# Substitutions in a minibinder for glutamate mutase subunit S

The target is glutamate mutase subunit S from Streptomycetaceae; the sequence shown may be one domain of it.

Target sequence: MAGLATPRRRIVLSTVSSDSHTWNLVFLQLLLEESGYQVTNLGPCVPDSEVIEAVREIRPFAVVISSVNGHGHLDGARLVRALRADRDPGVAGVLAVIGGKLGIHGTGNAELAAELSAAGFDAVLGEVAEPARALRLALDRAAPAGVAA

Starting minibinder sequence: SVADDYELLSKTPDRYEYRHKKTGKPFTAEFPRNEKGGIKAGVVTFEGQEVYLPKEDDPKAKERNSGLNNWSPELKDALRVAREAFPEALAQQ

In silico complex, binder last:
Amino acid sequence: MAGLATPRRRIVLSTVSSDSHTWNLVFLQLLLEESGYQVTNLGPCVPDSEVIEAVREIRPFAVVISSVNGHGHLDGARLVRALRADRDPGVAGVLAVIGGKLGIHGTGNAELAAELSAAGFDAVLGEVAEPARALRLALDRAAPAGVAA
Amino acid sequence: SVADDYELLSKTPDRYEYRHKKTGKPFTAEFPRNEKGGIKAGVVTFEGQEVYLPKEDDPKAKERNSGLNNWSPELKDALRVAREAFPEALAQQ
């Protein structure tokens, strides 16, 4: 069956437990799919345990966390620490990216981004002019050479 | 562009109806504007499937979009067409 789809890299896309925004999740999913990823979208208001179980079950190339409610720093740090503490090496080692509005006050997120990186995120995409493009570039850089997204 | 596969059947300021050129199947995109011309939320509908798209935090979004991972490829294409038709809705990605 030479015409069957080549396995695509999988993304678990989610928010944090306090974030109910859907708009960004829907269009991020479409963007990631256009970039060649297979996306499992967990939706808004996702508990940490649900994210962790999705990573365990799916074994994604990356988990991408979107937060636009201003609580991304606190909720994101809690989530990624739990991921990294998991006894399963496939969960603990998953490529983890967070982006969006990370703090309540919005701008000036350099210190918060450093804290999220220290907590375990591999990429932290704060408020930038083109956040969807920044996400695509960050994921493309993490991909092994010669493998289509 | 996937939009080339669709034709616009009707258009009001807040509501566009499309039809896929090959299958004849319609979808609608509704993005009501407030008195200042801003969009606060929209809905894309295809064959009984609805995608609710609030721009701001809306605690009811999870309930309204409970089928997120079961969206058909055709509904996703409808969303891509709507994205092109309402570029202001995407300015905050």
């Amino acid at each position: 069956m030479a015409g069957l789809a080549t396995p695509r890299r999988r993304i678990v896309l989610s928010t944090v437990s306090s974030d109910s925004h859907t708009w960004n999740l829907v269009f991020l999913q479409l963007l990631l799919e256009e970039s060649g990823y297979q996306v499992t979208n967990l939706g808004p208001c996702v508990p940490d345990s649900e994210v962790i179980e999705a990573v365990r079950e799916i074994r994604p190339f990356a988990v991408v966390i979107s937060s636009v409610n201003g609580h991304g720093h606190l909720d994101g740090a809690r989530l990624v620490r739990a991921l990294r503490a998991d006894r399963d090496p496939g969960v603990a080692g998953v490529l983890a990216v967070i982006g969006g509005k990370l703090g309540i006050h919005g701008t000036g997120n350099a210190e918060l981004a450093a804290e999220l990186s220290a907590a375990g995120f591999d990429a932290v995409l704060g408020e930038v002019a083109e956040p969807a493009r920044a996400l695509r570039l960050a994921l493309d850089r993490a991909a092994p050479a010669g493998v289509a997204a | 562009s996937v939009a080339d596969d669709y034709e616009l059947l009707s258009k009001t300021p807040d509501r566009y109806e499309y039809r896929h050129k090959k299958t004849g199947k319609p979808f609608t995109a509704e993005f009501p504007r407030n008195e200042k011309g801003g969009i606060k939320a929209g809905v894309v509908t295809f064959e009984g499937q609805e995608v609710y798209l609030p721009k701001e935090d809306d605690p009811k979004a999870k309930e309204r979009n409970s089928g997120l991972n079961n969206w058909s490829p055709e509904l996703k294409d409808a969303l891509r067409v709507a994205r092109e038709a309402f570029p202001e809705a995407l300015a905050q990605q």

Every structure here is a computed model, and whether a substitution helps, harms or leaves binding unchanged is likewise a computational judgment, not a measurement.

## 1. p.Lys76Phe

Q: The parent is the best design so far, here the starting binder. Lys76 sits on its helix 1. What happens when Phe replaces it?

A: The modelled interface deteriorates, so the parent stays. In the parent, Lys76 lies against target Leu30 and forms a salt bridge with target Glu33. The model gives no reliable placement for Phe76, so its contacts cannot be read. Phe carries no charge, and losing the attraction to Glu33 is a plausible reason for the decline.

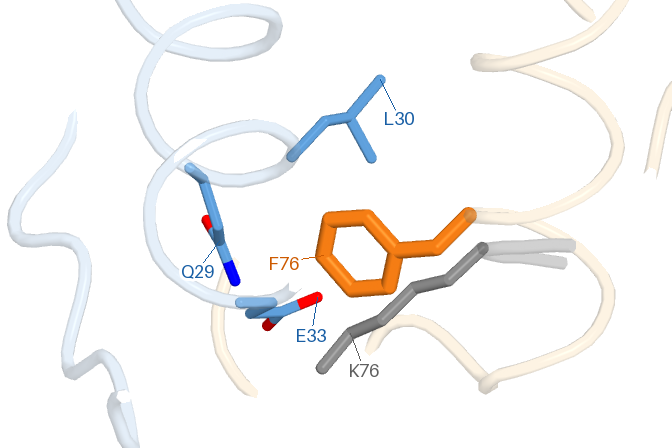
Close-up of p.Lys76Phe, with the old side chain gray, the new one orange and target residues Gln29, Leu30 and Glu33 blue. In every panel, a dashed line is a polar contact in that particular model; only those that persist from model to model count as bonds in the text.

## 2. p.Lys76Leu/p.Arg80Phe

Q: Two positively charged residues on helix 1 become nonpolar together. How does the pair fare?

A: The calculation strongly disfavors it, and the parent is kept. Lys76 pairs with target Glu33, while Arg80 forms salt bridges with target Glu33 and Glu34; both also touch Leu30. Neither new residue is placed dependably. Removing two positive charges facing acidic residues probably hurts, but this round cannot say which substitution matters more.

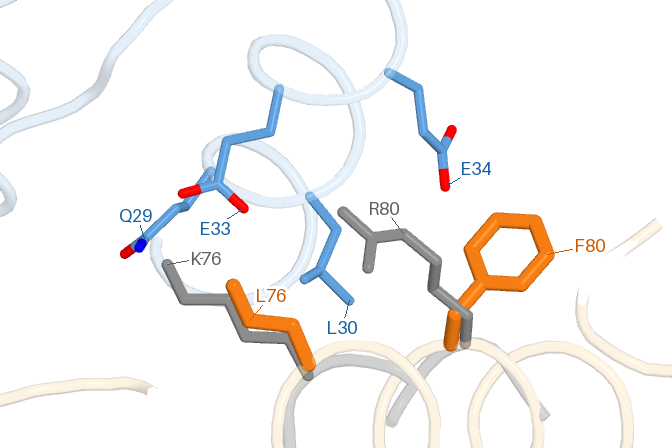
Close-up of p.Lys76Leu/p.Arg80Phe, laid onto the parent's pose, with target residues Gln29, Leu30, Glu33 and Glu34.

## 3. p.Leu79His

Q: Leu79, also on helix 1, rests against target Val26. What does His do in its place?

A: The variant is much less likely to bind, by the model, and the parent remains. Leu79 offers Val26 a nonpolar partner. With His79 the predicted complex is too uncertain to show what replaces that contact. One possible reason is shape: a ring may fit poorly where a branched, aliphatic side chain sat.

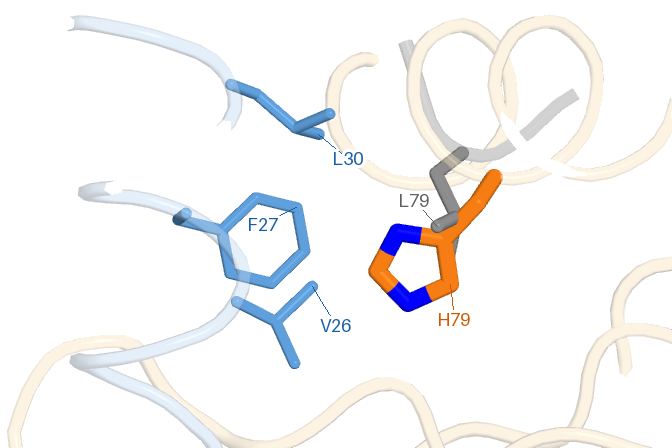
Close-up of p.Leu79His, laid onto the parent's pose, with target residues Val26, Phe27 and Leu30.

## 4. p.Arg80Phe

Q: Here Arg80 becomes Phe while Lys76 is left alone. Does the interface tolerate it?

A: The predicted effect is roughly neutral, and the parent is retained. Arg80's salt bridges with target Glu33 and Glu34 disappear; Phe80 instead lies against Leu30, Leu31 and Glu34. The binder's pose shifts too. Its Phe86 gains contact with target Trp23 and Phe27, while Phe31 and Ala89 leave Trp23 and the backbone of Asp58 loses its hydrogen bond to Ser20. New nonpolar contact may offset the lost charge pairing.

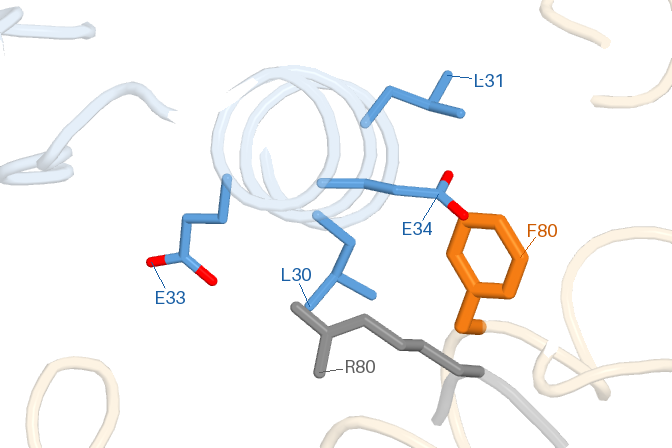
Close-up of p.Arg80Phe, with target residues Leu30, Leu31, Glu33 and Glu34.

## 5. p.Lys62Asn/p.Leu79Tyr

Q: This round joins a loop substitution at Lys62 with another ring at position 79. What does the model make of them?

A: Together they are computed to be highly unfavorable, so neither is carried forward. In the parent, Lys62 touches target Pro44 and Leu79 touches Val26. The variant has no trustworthy pose in which to follow either contact. Tyr79, like His79, puts a ring where Leu was, which may be part of the trouble; the share due to Asn62 is unknown.

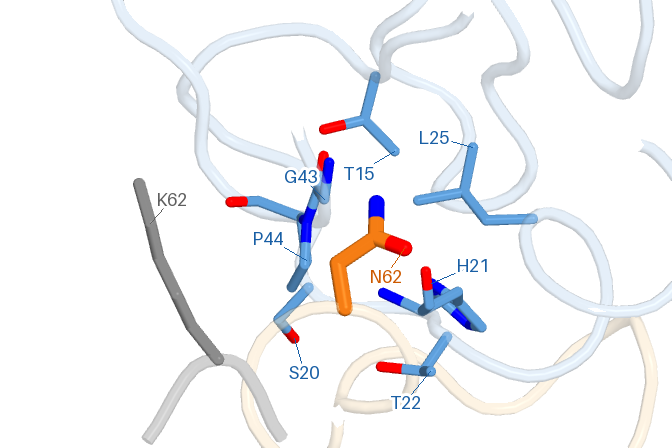
Close-up of p.Lys62Asn, laid onto the parent's pose, with target residues Thr15, Ser20, His21, Thr22, Leu25, Gly43 and Pro44.

## 6. p.Lys76Asn

Q: Asn is polar but uncharged. Can it stand in for Lys76?

A: The predicted effect is strongly negative, and the parent is unchanged. Lys76 again starts with its salt bridge to target Glu33 and its contact with Leu30. Asn76 is shorter and cannot form that salt bridge; where it settles is unclear from the model. The result fits a need for positive charge here, since polarity alone does not rescue the position.

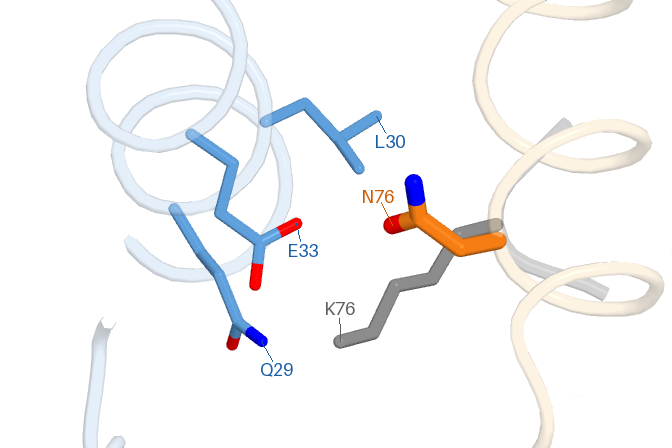
Close-up of p.Lys76Asn, laid onto the parent's pose, with target residues Gln29, Leu30 and Glu33.

## 7. p.Lys62Trp

Q: Lys62 lies in a loop beside target Pro44. What if a large aromatic side chain takes its place?

A: The modelled interface deteriorates badly, and Lys62 stays in the parent. Trp could in principle lie against a proline, but the prediction does not establish any such contact with confidence. Trp is bulkier than Lys and has no positive charge; either difference may make it unsuitable in this loop.

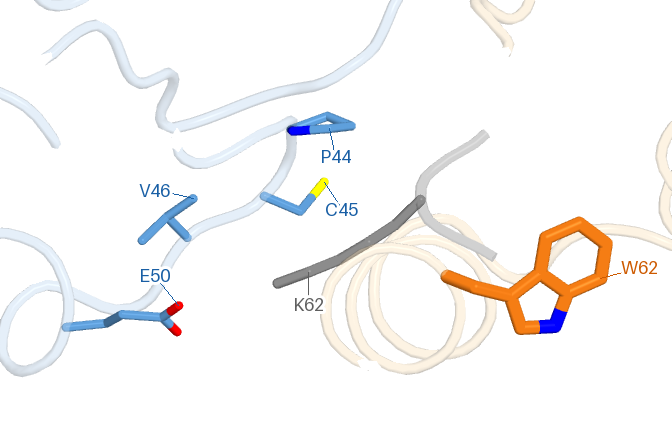
Close-up of p.Lys62Trp, with target residues Pro44, Cys45, Val46 and Glu50.

## 8. p.Leu79Phe

Q: Phe is nonpolar, as Leu is. Does it suit position 79, facing target Val26?

A: By the model, this substitution makes binding far less likely, and the parent is kept. Leu79's contact with Val26 cannot be traced in the variant, whose placement is not dependable. Because Phe keeps the nonpolar character, polarity is not a sufficient explanation. The poor results with His, Phe and, in a pair, Tyr are consistent with a ring being too large or the wrong shape.

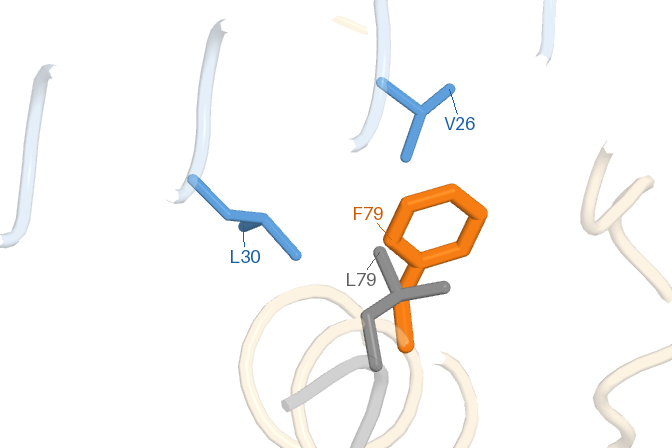
Close-up of p.Leu79Phe, laid onto the parent's pose, with target residues Val26 and Leu30.

## 9. p.Arg83Phe

Q: Arg83 on helix 1 touches target Phe27 and forms a salt bridge with Glu34. What follows when it becomes Phe?

A: The substitution is favored by the calculation and joins the parent. Phe83 gives up the salt bridge but reaches target Trp23, Val26, Phe27 and Leu30. The binder's Phe31 loses its contact with Trp23 in this model. A nonpolar aromatic side chain suits these largely nonpolar neighbors, which probably outweighs the lost charge pairing.

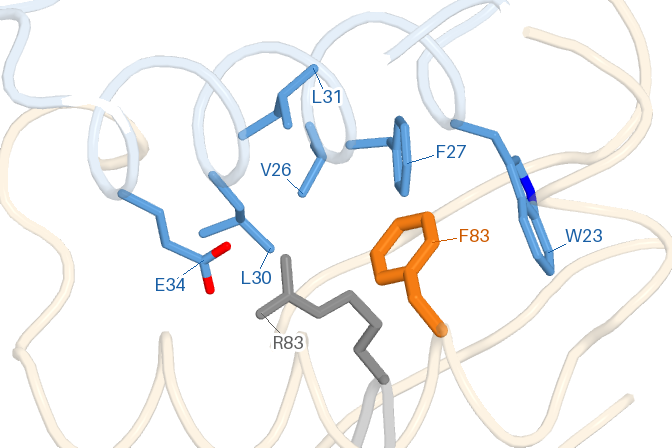
Close-up of p.Arg83Phe, with target residues Trp23, Val26, Phe27, Leu30, Leu31 and Glu34.

## 10. p.Asp58Gln

Q: The parent now carries Phe83. In one of its loops, the backbone of Asp58 hydrogen-bonds to target Ser20. What does Gln do there?

A: It is computed to be very unfavorable, and Asp58 stays. Gln58 keeps only marginal contact with Ser20, without the hydrogen bond. Binder residues Phe31 and Ile39 gain contact with target Trp23, yet the prediction is still much poorer. The lost bond may contribute, but round 4 loses it without a clear penalty, so the contacts do not fully explain this result.

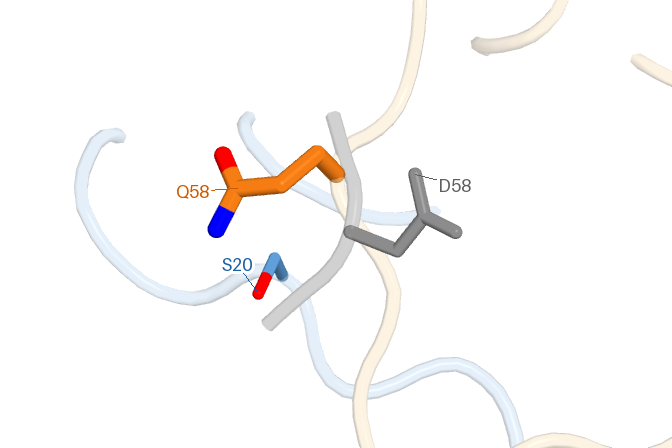
Close-up of p.Asp58Gln, with target residue Ser20.

## 11. p.Ala89Ser

Q: Ala89 sits on helix 1. Does a small hydroxyl group change anything?

A: The model sees essentially no difference, and the parent keeps Ala89. In the current parent, Ala89 has no lasting contact with the target, and Ser89 finds none either. A small change at a position away from the target would be expected to matter little.

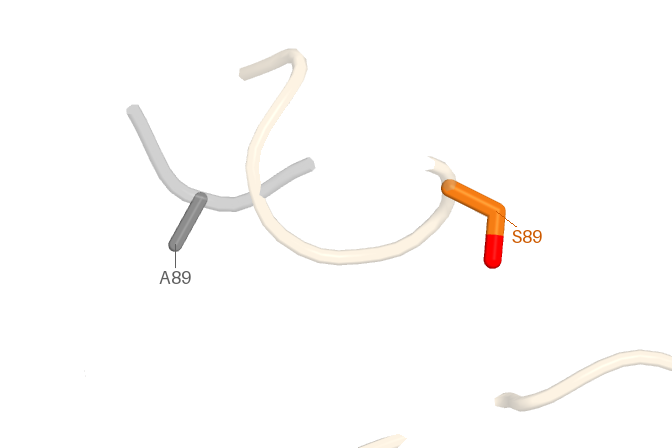
Close-up of p.Ala89Ser, with the old binder laid onto the new pose and no target residue close enough to be drawn.

## 12. p.Lys55Tyr

Q: Lys55, in a loop, makes only slight contact with target His21 in the parent. What happens when it becomes Tyr?

A: The modelled interface improves greatly, and Tyr55 is carried forward. The new side chain lies against target Trp23, as does the binder's Phe31. The backbone of Pro54 gains hydrogen bonds with the backbones of Thr22 and Trp23. Asp57 leaves Ser20 and is no longer close to target Asp19, which has the same charge. Aromatic contact between Tyr55 and Trp23 is a likely contributor.

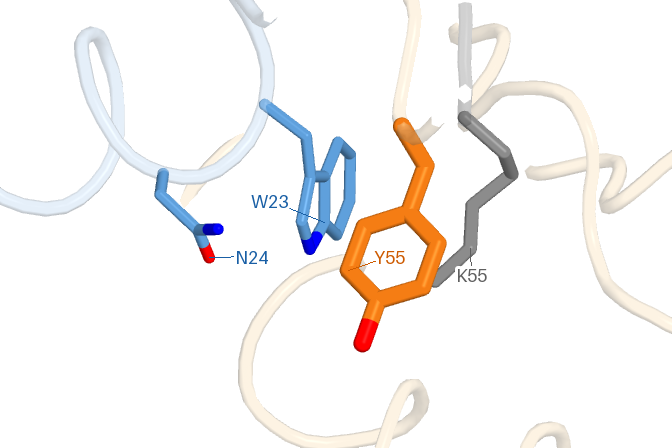
Close-up of p.Lys55Tyr, with target residues Trp23 and Asn24.

## 13. p.Pro54Ser/p.Trp71Phe

Q: With Tyr55 in the parent, two neighbors of the target change: Pro54 on strand 5 and Trp71 in a loop. What is the joint effect?

A: The pair is more likely to bind, by the model, and both substitutions enter the parent. Ser54 keeps the backbone pairing with target Thr22 and Trp23, and its backbone gains another hydrogen bond to Thr22. Phe71 still touches Val26, as Trp71 did, while Arg80 loses contact with Leu30. The added hydrogen bond may help, but the gain cannot be assigned to either substitution alone.

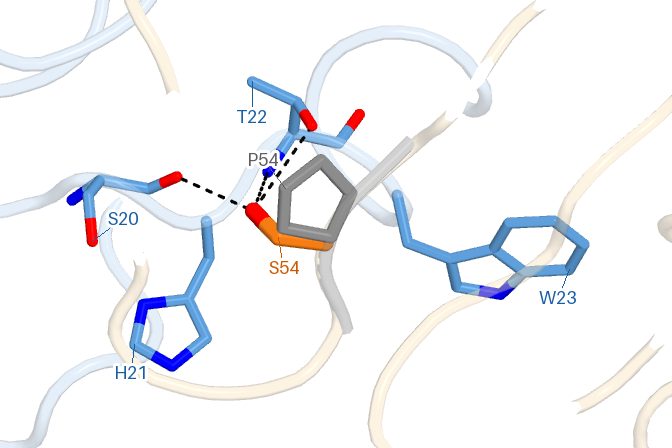
Close-up of p.Pro54Ser, with target residues Ser20, His21, Thr22 and Trp23.

## 14. p.Tyr55Ser/p.Phe86Leu

Q: Both parent residues lie against target Trp23. Can a small polar residue and an aliphatic one replace these two aromatics?

A: The calculation disfavors the pair, so Tyr55 and Phe86 remain. Ser55 hydrogen-bonds to Trp23, and its backbone does so to His21; Leu86 still touches Trp23. Elsewhere, the backbone of Tyr52 gains a hydrogen bond to Thr22, but Leu53 leaves Thr22 and Phe71 leaves Val26. Less aromatic surface against Trp23 may explain the decline, though the two substitutions are not separated.

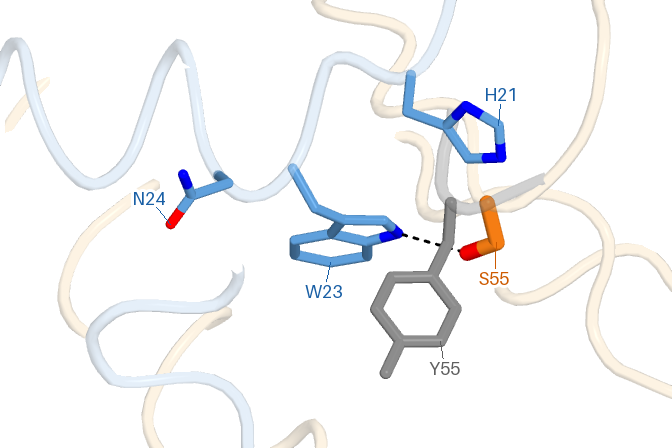
Close-up of p.Tyr55Ser, with target residues His21, Trp23 and Asn24.

## 15. p.Asn65Thr

Q: Asn65 is a loop residue touching target Thr22. How does Thr compare?

A: The prediction is about level with the parent, which keeps Asn65. Thr65 touches Pro44 instead of Thr22. The backbone of Tyr52 gains a hydrogen bond to Thr22, while Phe31, Leu53 and Phe71 lose contacts with Trp23, Thr22 and Val26 respectively. Both side chains are small and uncharged, which may be why the exchange is tolerated.

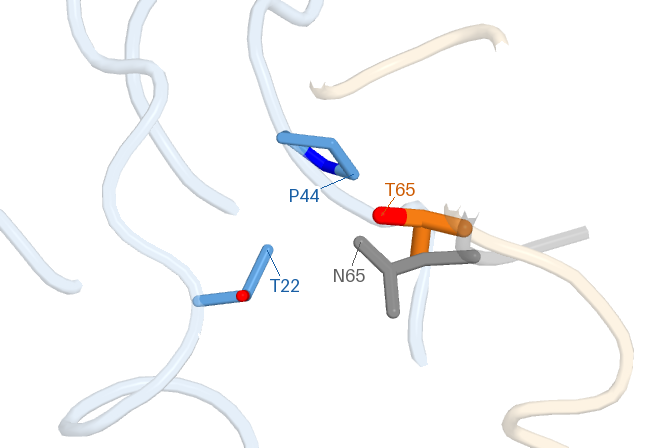
Close-up of p.Asn65Thr, with target residues Thr22 and Pro44.

## 16. p.Phe83Arg

Q: This substitution restores the original Arg at position 83, now beside Tyr55, Ser54 and Phe71. Does it still matter?

A: The predicted effect is negative, and the parent keeps Phe83. Arg83 touches only target Phe27, giving up Trp23, Val26 and Leu30, and its earlier salt bridge with Glu34 does not return. Lys62 does gain a salt bridge with Glu50. Losing nonpolar contact at position 83 is a reasonable explanation, in agreement with round 9.

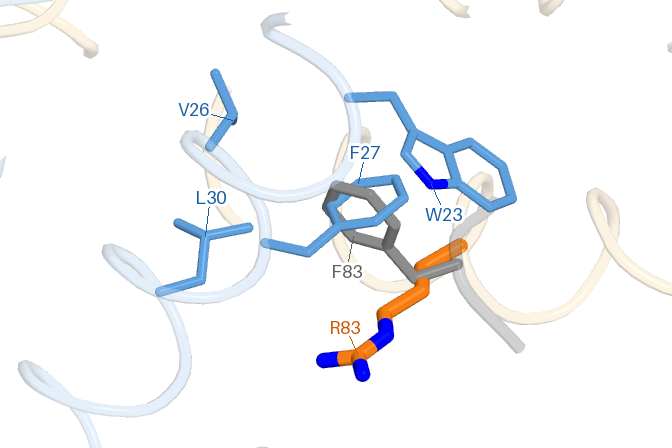
Close-up of p.Phe83Arg, with target residues Trp23, Val26, Phe27 and Leu30.

## The best design and what this target wants

The best design is the parent left standing after round 16. It carries p.Pro54Ser/p.Lys55Tyr/p.Trp71Phe/p.Arg83Phe and is predicted to bind far better than the start.

Final minibinder sequence: SVADDYELLSKTPDRYEYRHKKTGKPFTAEFPRNEKGGIKAGVVTFEGQEVYLSYEDDPKAKERNSGLNNFSPELKDALRVAFEAFPEALAQQ

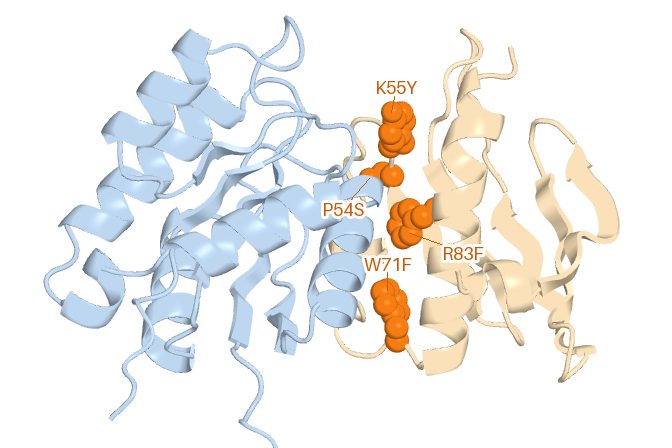
The whole final complex, with the target pale blue, the binder pale orange and the side chains that differ from the start shown as orange spheres.

The predictions favor aromatic side chains around target Trp23. Tyr55 is strongly preferred to Lys; Ser there fares worse, but only in a pair with Leu86. Phe83 is preferred to Arg in both backgrounds tried, and it also covers Val26, Phe27 and Leu30.

Aromatics are not welcome everywhere. At position 79, the predictions favor Leu facing Val26 and advise against His or Phe; Tyr also fares badly, though alongside Asn62. Lys76 is best kept for its charge near Glu33, since Phe and Asn both weaken the prediction, as does Leu in a pair. Arg80 is more forgiving: Phe alone is about neutral.

In the loops, Lys62 is preferred to Trp, while Asn is untested on its own. Asp58 is worth keeping, though the contacts only partly show why. Ser54 and Phe71 are favored as a pair, with their separate shares unknown. Asn65 and Ala89 tolerate small replacements, so they are expected to offer little gain from such changes.